The target was ribonuclease PH from Chloroflexota.

Target sequence: MPRNDGRRNDQIRPVTLIPNYIIYPEGSVLITAGKTKVLCNVTIEEEVPAWKKKSNLSSGWVTAEYAMLPRATHTRSRRETHGLGGRSQEIRRLIGRSLRASVNLEELGPRTCIIDCDVIQADGGTRTAAITGGYVALTLALQNLVERGAVSSDVFASPVAAISVGMLNGFNKVYCRRLGDAQR

Starting minibinder sequence: MLRTPDARIDVDRTDPDDPVVIIYVFTRDVDAVLDALREFLEREGFEKVEERLEEARQALAPFESL

Computed backbone of the complex, before any changes:
């Protein structure tokens, strides 16, 4: 079969998750949605950020980072070596905010979960893949803490997932959005 | 946003060409979560609702097994 996004007859973009994709982080997932590929890695640090130490050292934190490989796109994009651009900053905040809701921070204790989302190949829906894959990677890391007895299973709060609505409207075909008229 | 006993559904429109729907799940009953998502998508007038629900079902599948 030729290489495509797996939507020969039904136009449903396949989603796959490969857990433990790399071995060093406390949680690791490669999420693939069609041709979009995002590597999600979770690090557990045994301390909270300095700003949080002032308020309450009994609860934890969850934060995210987001970056894209230069050739994740059809043409090369520049690495953000002098600070994140506005879009990358908004994306990492979205991911962090979304995934933080999935964790009981009081039960996590004075720890920080850092979710690094790295786009390997971008074909639309990178933010949704990062949230969904990031959640699974975070779950793997937290399960490790639970198995070791460092936290209880109450550390898990509401699961979170994401879908891209522009992605389906476009299918990488921007004209579909224009033909369908703007919806509120 | 839409909030039901089963889910909270937000949309991030920071990129107006590629809005992202975020689903916060309050139940293990995936069909109930998808019902809430269907209501949101139809209310907001998004196209291809069945395809988006199937994508959401795939994204939610790990939550059923925990």
């Amino acid at each position: 079969m030729p290489r495509n996004d797996g939507r020969r007859n039904d136009q449903i973009r396949p989603v796959t998750l490969i857990p433990n994709y790399i071995i060093y982080p406390e949680g690791s997932v490669l999420i693939t949605a069609g041709k979009t590929k995002v590597l999600c890695n979770v690090t557990i640090e045994e301390e909270v950020p300095a700003w949080k130490k002032k308020s309450n050292l009994s609860s934890g934190w969850v934060t995210a980072e987001y970056a894209m490989l230069p050739r994740a796109t059809h043409t090369r994009s520049r690495r953000e070596t002098h600070g994140l651009g506005g879009r990358s900053q908004e994306i990492r905040r979205l991911i962090g905010r979304s995934l933080r809701a999935s964790v009981n921070l009081e039960e996590l204790g004075p720890r920080t979960c850092i979710i690094d989302c790295d786009v390997i190949q971008a074909d639309g829906g990178t933010r949704t893949a990062a949230i969904t894959g990031g959640y699974v990677a975070l779950t793997l890391a937290l399960q490790n803490l639970v198995e070791r007895g460092a936290v209880s299973s109450d550390v898990f709060a509401s699961p979170v997932a994401a879908i891209s609505v522009g992605m389906l409207n476009g299918f990488n075909k921007v004209y579909c959005r224009r033909l369908g008229d703007a919806q509120r | 946003m839409l909030r039901t006993p089963d889910a909270r559904i937000d949309v991030d429109r920071t990129d107006p060409d590629d809005p992202v729907v975020i689903i916060y799940v309050f139940t293990r009953d995936v069909d109930a979560v998808l019902d809430a998502l269907r209501e949101f998508l139809e209310r907001e007038g998004f196209e291809k609702v069945e395809e988006r629900l199937e994508e959401a079902r795939q994204a939610l599948a790990p939550f059923e097994s925990l």

All structures described here were computed models, and all binding outcomes were predictions drawn from them rather than measurements.

The first step made two binder mutations, D18N and E47A, and the binder bearing them was predicted to stick to the target far better than the starting design. In its loop, D18 had formed a salt bridge with target R127 and a hydrogen bond to target S164. N18 gave up both, keeping only a backbone hydrogen bond to R127. In another loop, E47 had merely grazed target N169, whereas A47 packed against target L168 and made a backbone hydrogen bond with target G166. The pose shifted, and binder F46 reached target M167. The small alanine may have let its loop settle closer, although neither mutation was tested alone. Both were carried forward.

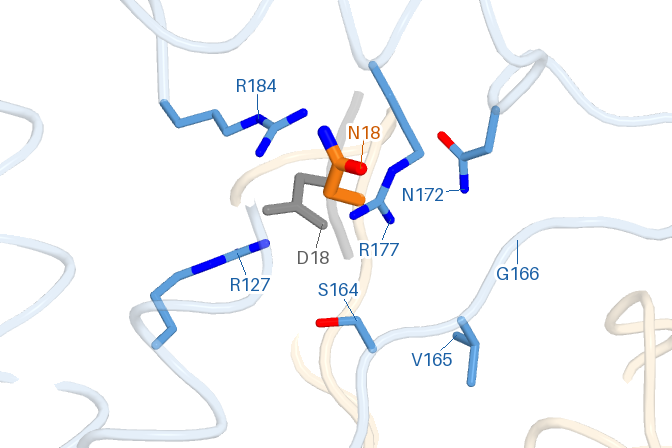
D18N, with the old side chain in gray, the new one in orange and target residues, including R127 and S164, in blue. Only one of the repeated predictions is pictured each time, with dashes for its possible hydrogen bonds; only those that persist from model to model count as bonds in the text.

The next step was N18L, which I read from the prediction as a large loss for binding. The backbone hydrogen bond to target R127 disappeared, and the binder took a different pose, with the leucine against target L168. A greasy side chain on this loop may have favored a competing arrangement. N18 stayed.

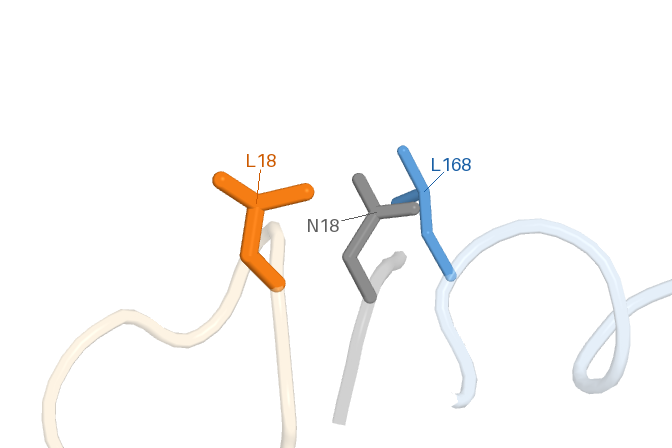
N18L beside target L168, with the old binder laid onto the new pose.

Bearing P19M in strand 3, the binder was predicted to bind the target more strongly. The backbone hydrogen bond with target V165 survived, while the side-chain packing moved from V165 to target M167. The longer, flexible methionine plausibly reached a nonpolar partner that proline could not. M19 joined the running best.

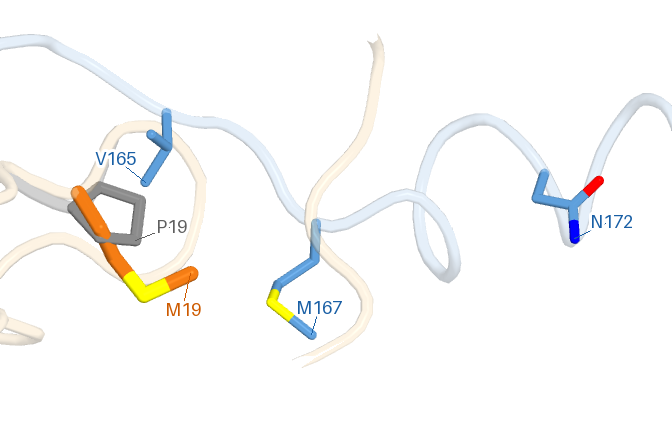
P19M with target V165, M167 and N172.

Modeling of the loop mutation G45Q placed it far below the running best. G45 had made a backbone hydrogen bond with target L168, but the variant could not be placed reliably on the target, so its contacts were unknown. Glycine can adopt backbone angles that are costly for other residues, and this loop may have needed them. G45 was retained.

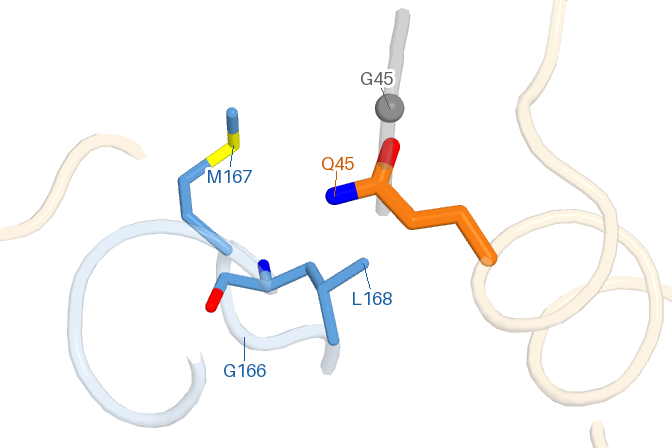
G45Q near target G166, M167 and L168, with the variant laid onto the earlier design's pose.

The binder with Q58I, in helix 2, was expected to bind about as avidly as the running best. Q58 had both packed against target V15 and hydrogen-bonded to its backbone, and isoleucine kept only the packing. Either that bond was worth little or a more hydrophobic contact made up for it. The mutation was not adopted.

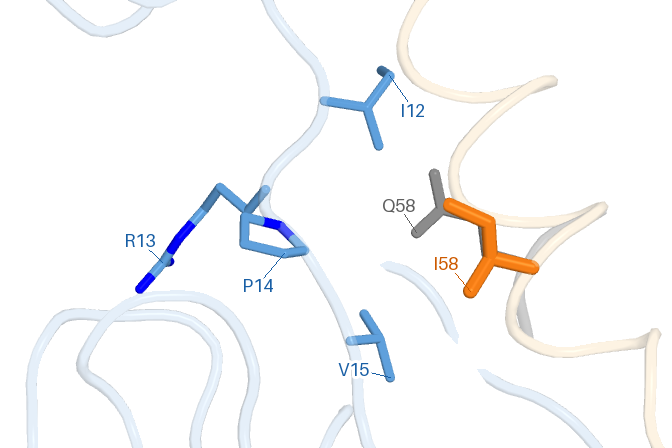
Q58I with target I12, R13, P14 and V15.

The binder bearing M19R and E51Y was predicted to stick far worse than the running best. R19 lost the backbone bond with target V165 and the packing against target M167, while Y51 in helix 2, like the glutamate before it, only brushed target Q11 and I12. The pose shifted: binder L66 gained target V136, but binder G45 and A47 lost their hold on target L168 and G166. A charge at the nonpolar site of M19 seemed the likelier cause, though the two effects could not be separated. Both mutations were dropped.

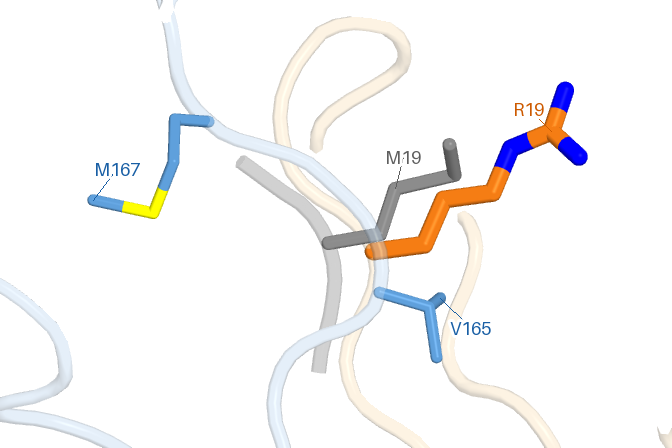
M19R with target V165 and M167.

The following step paired M19I with E51D, and as I saw it, the pair was a large predicted loss for binding. I19 kept the backbone bond with target V165 but packed against that valine instead of target M167, much as proline had. D51 hardly reached target I12. Losing M167 may have mattered, as may aspartate's poor fit to a helix, but the modest contact changes did not fully explain so large a drop. The running best stood.

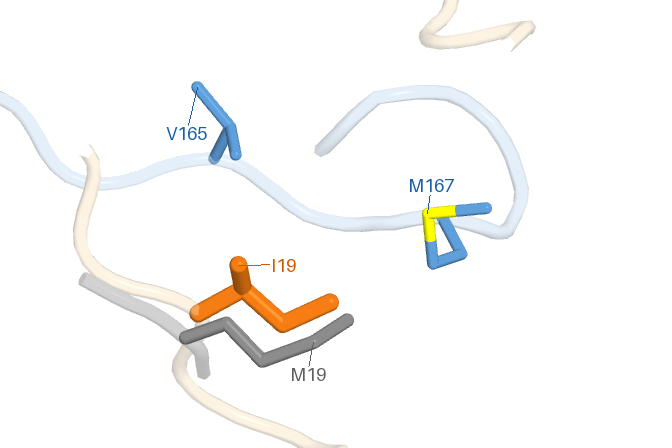
M19I with target V165 and M167.

With F63L in helix 2, the binder bound the target more strongly in the prediction. F63 had lain against target Y135, P159, V160 and A161. Leucine kept Y135 and P159, and binder L66 now also met Y135. The smaller side chain may have let the end of the binder fit this hydrophobic patch more comfortably. L63 was carried forward.

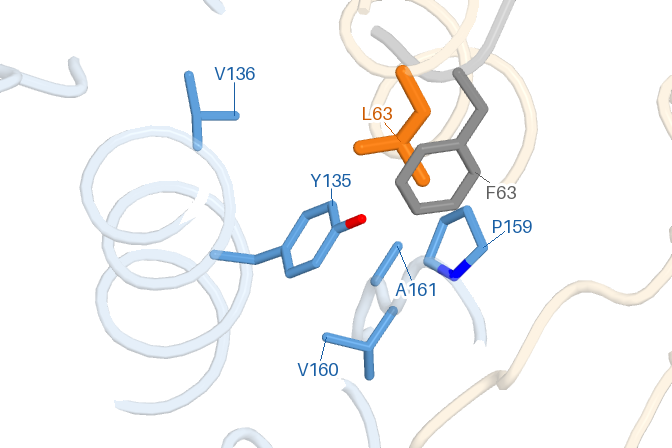
F63L with target Y135, V136, P159, V160 and A161.

The calculation for F46W with E55A placed the pair below the running best. In the loop, W46 kept target V165 but lost target M167. In helix 2, A55 only skimmed target I12, against which E55 had packed. Binder D17 picked up M167, but binder M19 lost it, and binder A47 parted from target G166 and L168. The bulky indole may have crowded this cluster, although the shorter side chain at 55 could also have contributed. Neither was kept.

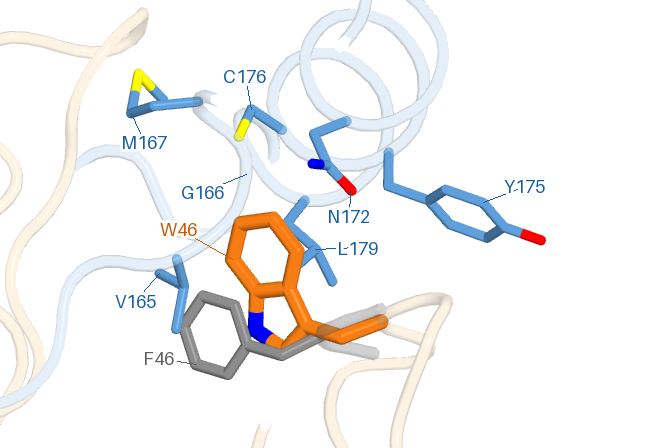
F46W among target residues including V165, G166 and M167.

The binder with E44R and the reversion L63F was expected to bind far less avidly than the running best. Position 44, in helix 1, made only glancing contact with target M167 before and after. F63 packed against target Y135 and P159 as leucine had, and binder L60 gained target A161. However, binder A56, P62 and L66 lost target I163, L17 and Y135, respectively. This fitted the idea that the larger ring hindered its neighbors' packing, without excluding a cost from E44R. Both were discarded.

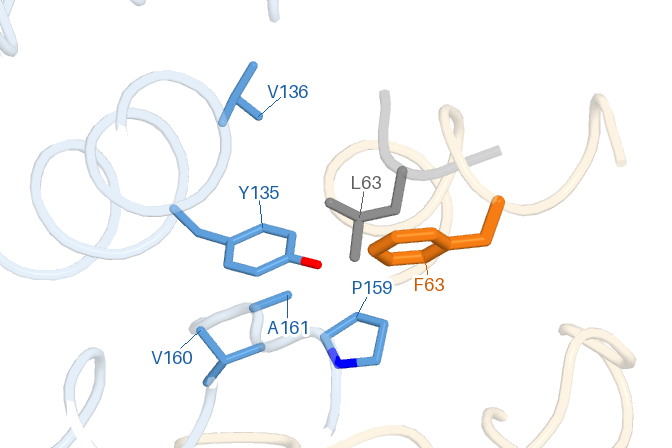
L63F with target Y135, V136, P159, V160 and A161.

The binder bearing E51P was predicted to hold the target less well than the running best. Both residues made only marginal contact near target I12. Elsewhere, binder M19 and E55 gained packing against target V165 and I163, but binder D12 and D15 lost their salt bridges to target R97 and R87, and binder T14 left target E90. Proline's rigid backbone may have altered how helix 2 sat, with effects across the interface. E51 remained.

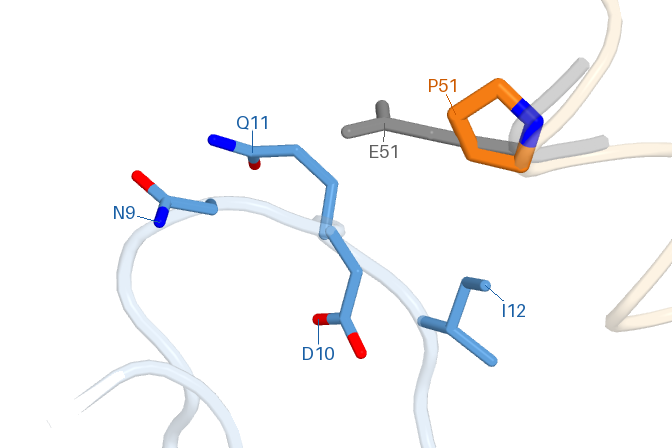
E51P with target N9, D10, Q11 and I12.

Next came S65Q in helix 2, which I took from the prediction to be a non-event for binding. Neither serine nor glutamine made a lasting contact with the target, which probably explained the lack of effect. S65 was left in place.

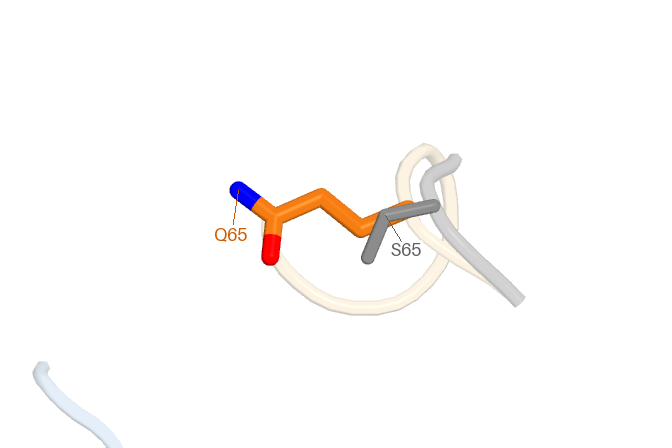
S65Q, with no target residue close enough to be drawn.

Bearing V25P in strand 3 and R52K in helix 2, the binder was computed to bind more strongly. Proline, which has no amide hydrogen, lost the backbone pairing with target P159, but it still packed there and made a backbone hydrogen bond to target S158. R52 had packed against target V165, and K52 added packing against target S164 and a hydrogen bond to its backbone. Binder E55 moved from target I12 to I163 and also bonded to the S164 backbone, while binder L60 gained target A161. Binder Y24 and F26 lost packing against target S98 and S158. Closer seating of helix 2 on the target strand may have outweighed the losses, but neither mutation could be credited alone. Both entered the running best.

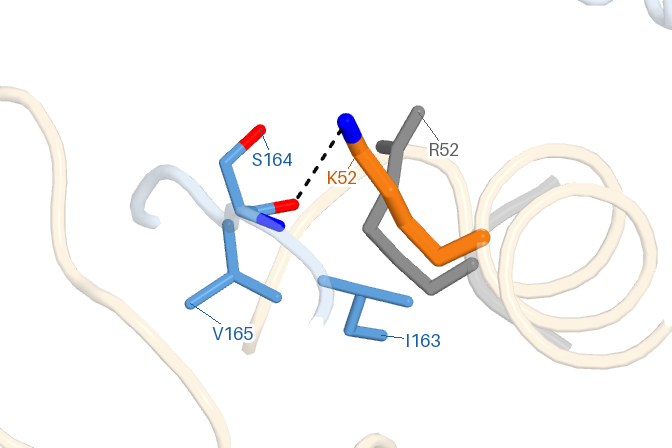
R52K with target I163, S164 and V165.

Modeling of N18Y with L60I put the variant below the running best. Y18 exchanged the backbone bond to target R127 for packing against target R127 and S164 and a hydrogen bond to the backbone of target G125. Binder D15 gained a salt bridge with R127. In helix 2, however, I60 scarcely met target A161, and E55 lost its bond to target S164. Either the large ring or the beta-branched isoleucine could have unsettled that helix. Neither was retained.

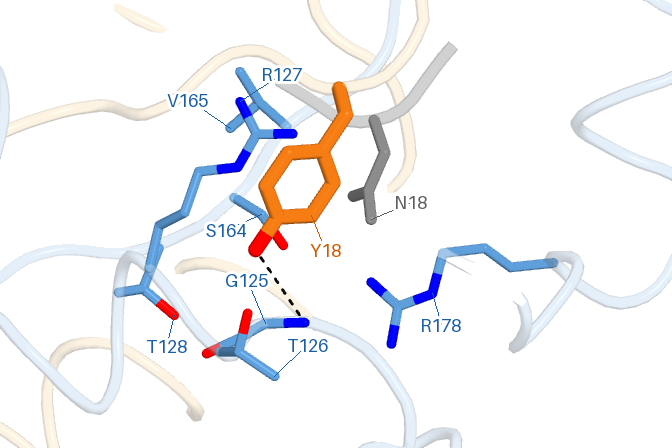
N18Y among target residues including G125, R127 and S164.

The binder with N18W was expected to bind less avidly than the running best. Tryptophan lost the backbone bond to target R127 and spread over target V165, G166, Y175 and R177, while binder D17 gained a backbone bond with target M167. Meanwhile, binder A47 lost its bond with G166, and the packing of binder K52 and the hydrogen bond of binder E55 at target S164 both disappeared. The ring's new contacts apparently did not repay those it displaced. N18 was kept.

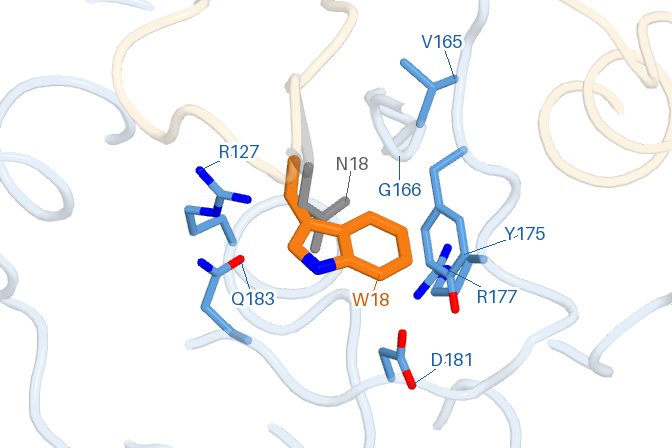
N18W among target residues including R127, V165, G166, Y175 and R177.

The best design overall carried D18N, P19M, V25P, E47A, R52K and F63L. It was predicted to bind far better than the starting design, and its interface was modeled with confidence.

Final sequence: MLRTPDARIDVDRTDPDNMVVIIYPFTRDVDAVLDALREFLEREGFAKVEEKLEEARQALAPLESL

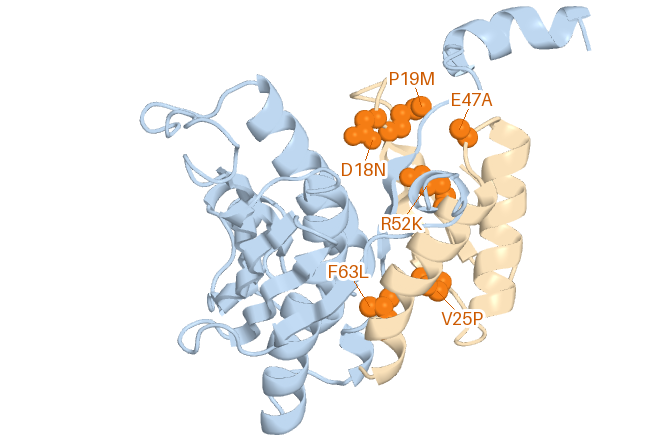
The whole final complex, with the target in pale blue, the binder in pale orange and the side chains that differ from the start as orange spheres.

The predictions favored a binder that paired strand to strand with the target, through backbone bonds from binder M19, V21 and I23 to target V165, I163 and A161. Beside that pairing, they favored a close fit to the target's G166 to L168 loop, with methionine at binder position 19, glycine at 45, phenylalanine at 46 and a small alanine at 47, though the last two were only tested alongside other mutations. Along helix 2 and its tail, the favored design set K52 and E55 against target S164, L60 against target A161, and L63 and L66 against target Y135, with leucine preferred to phenylalanine at 63. Acidic binder D12 and D15 met target R97 and R87, and binder V20, Y24 and P25 added packing against target L94, A101 and P159, although none of these was tested on its own.

The changes to avoid, by these predictions, were leucine or a large aromatic in place of binder N18, glutamine at 45 and proline at 51. Arginine or isoleucine at 19 and tryptophan at 46 also fared poorly, each as part of a pair. Added bulk tended not to pay when it cost the hydrogen bonds already made along target S164 to L168.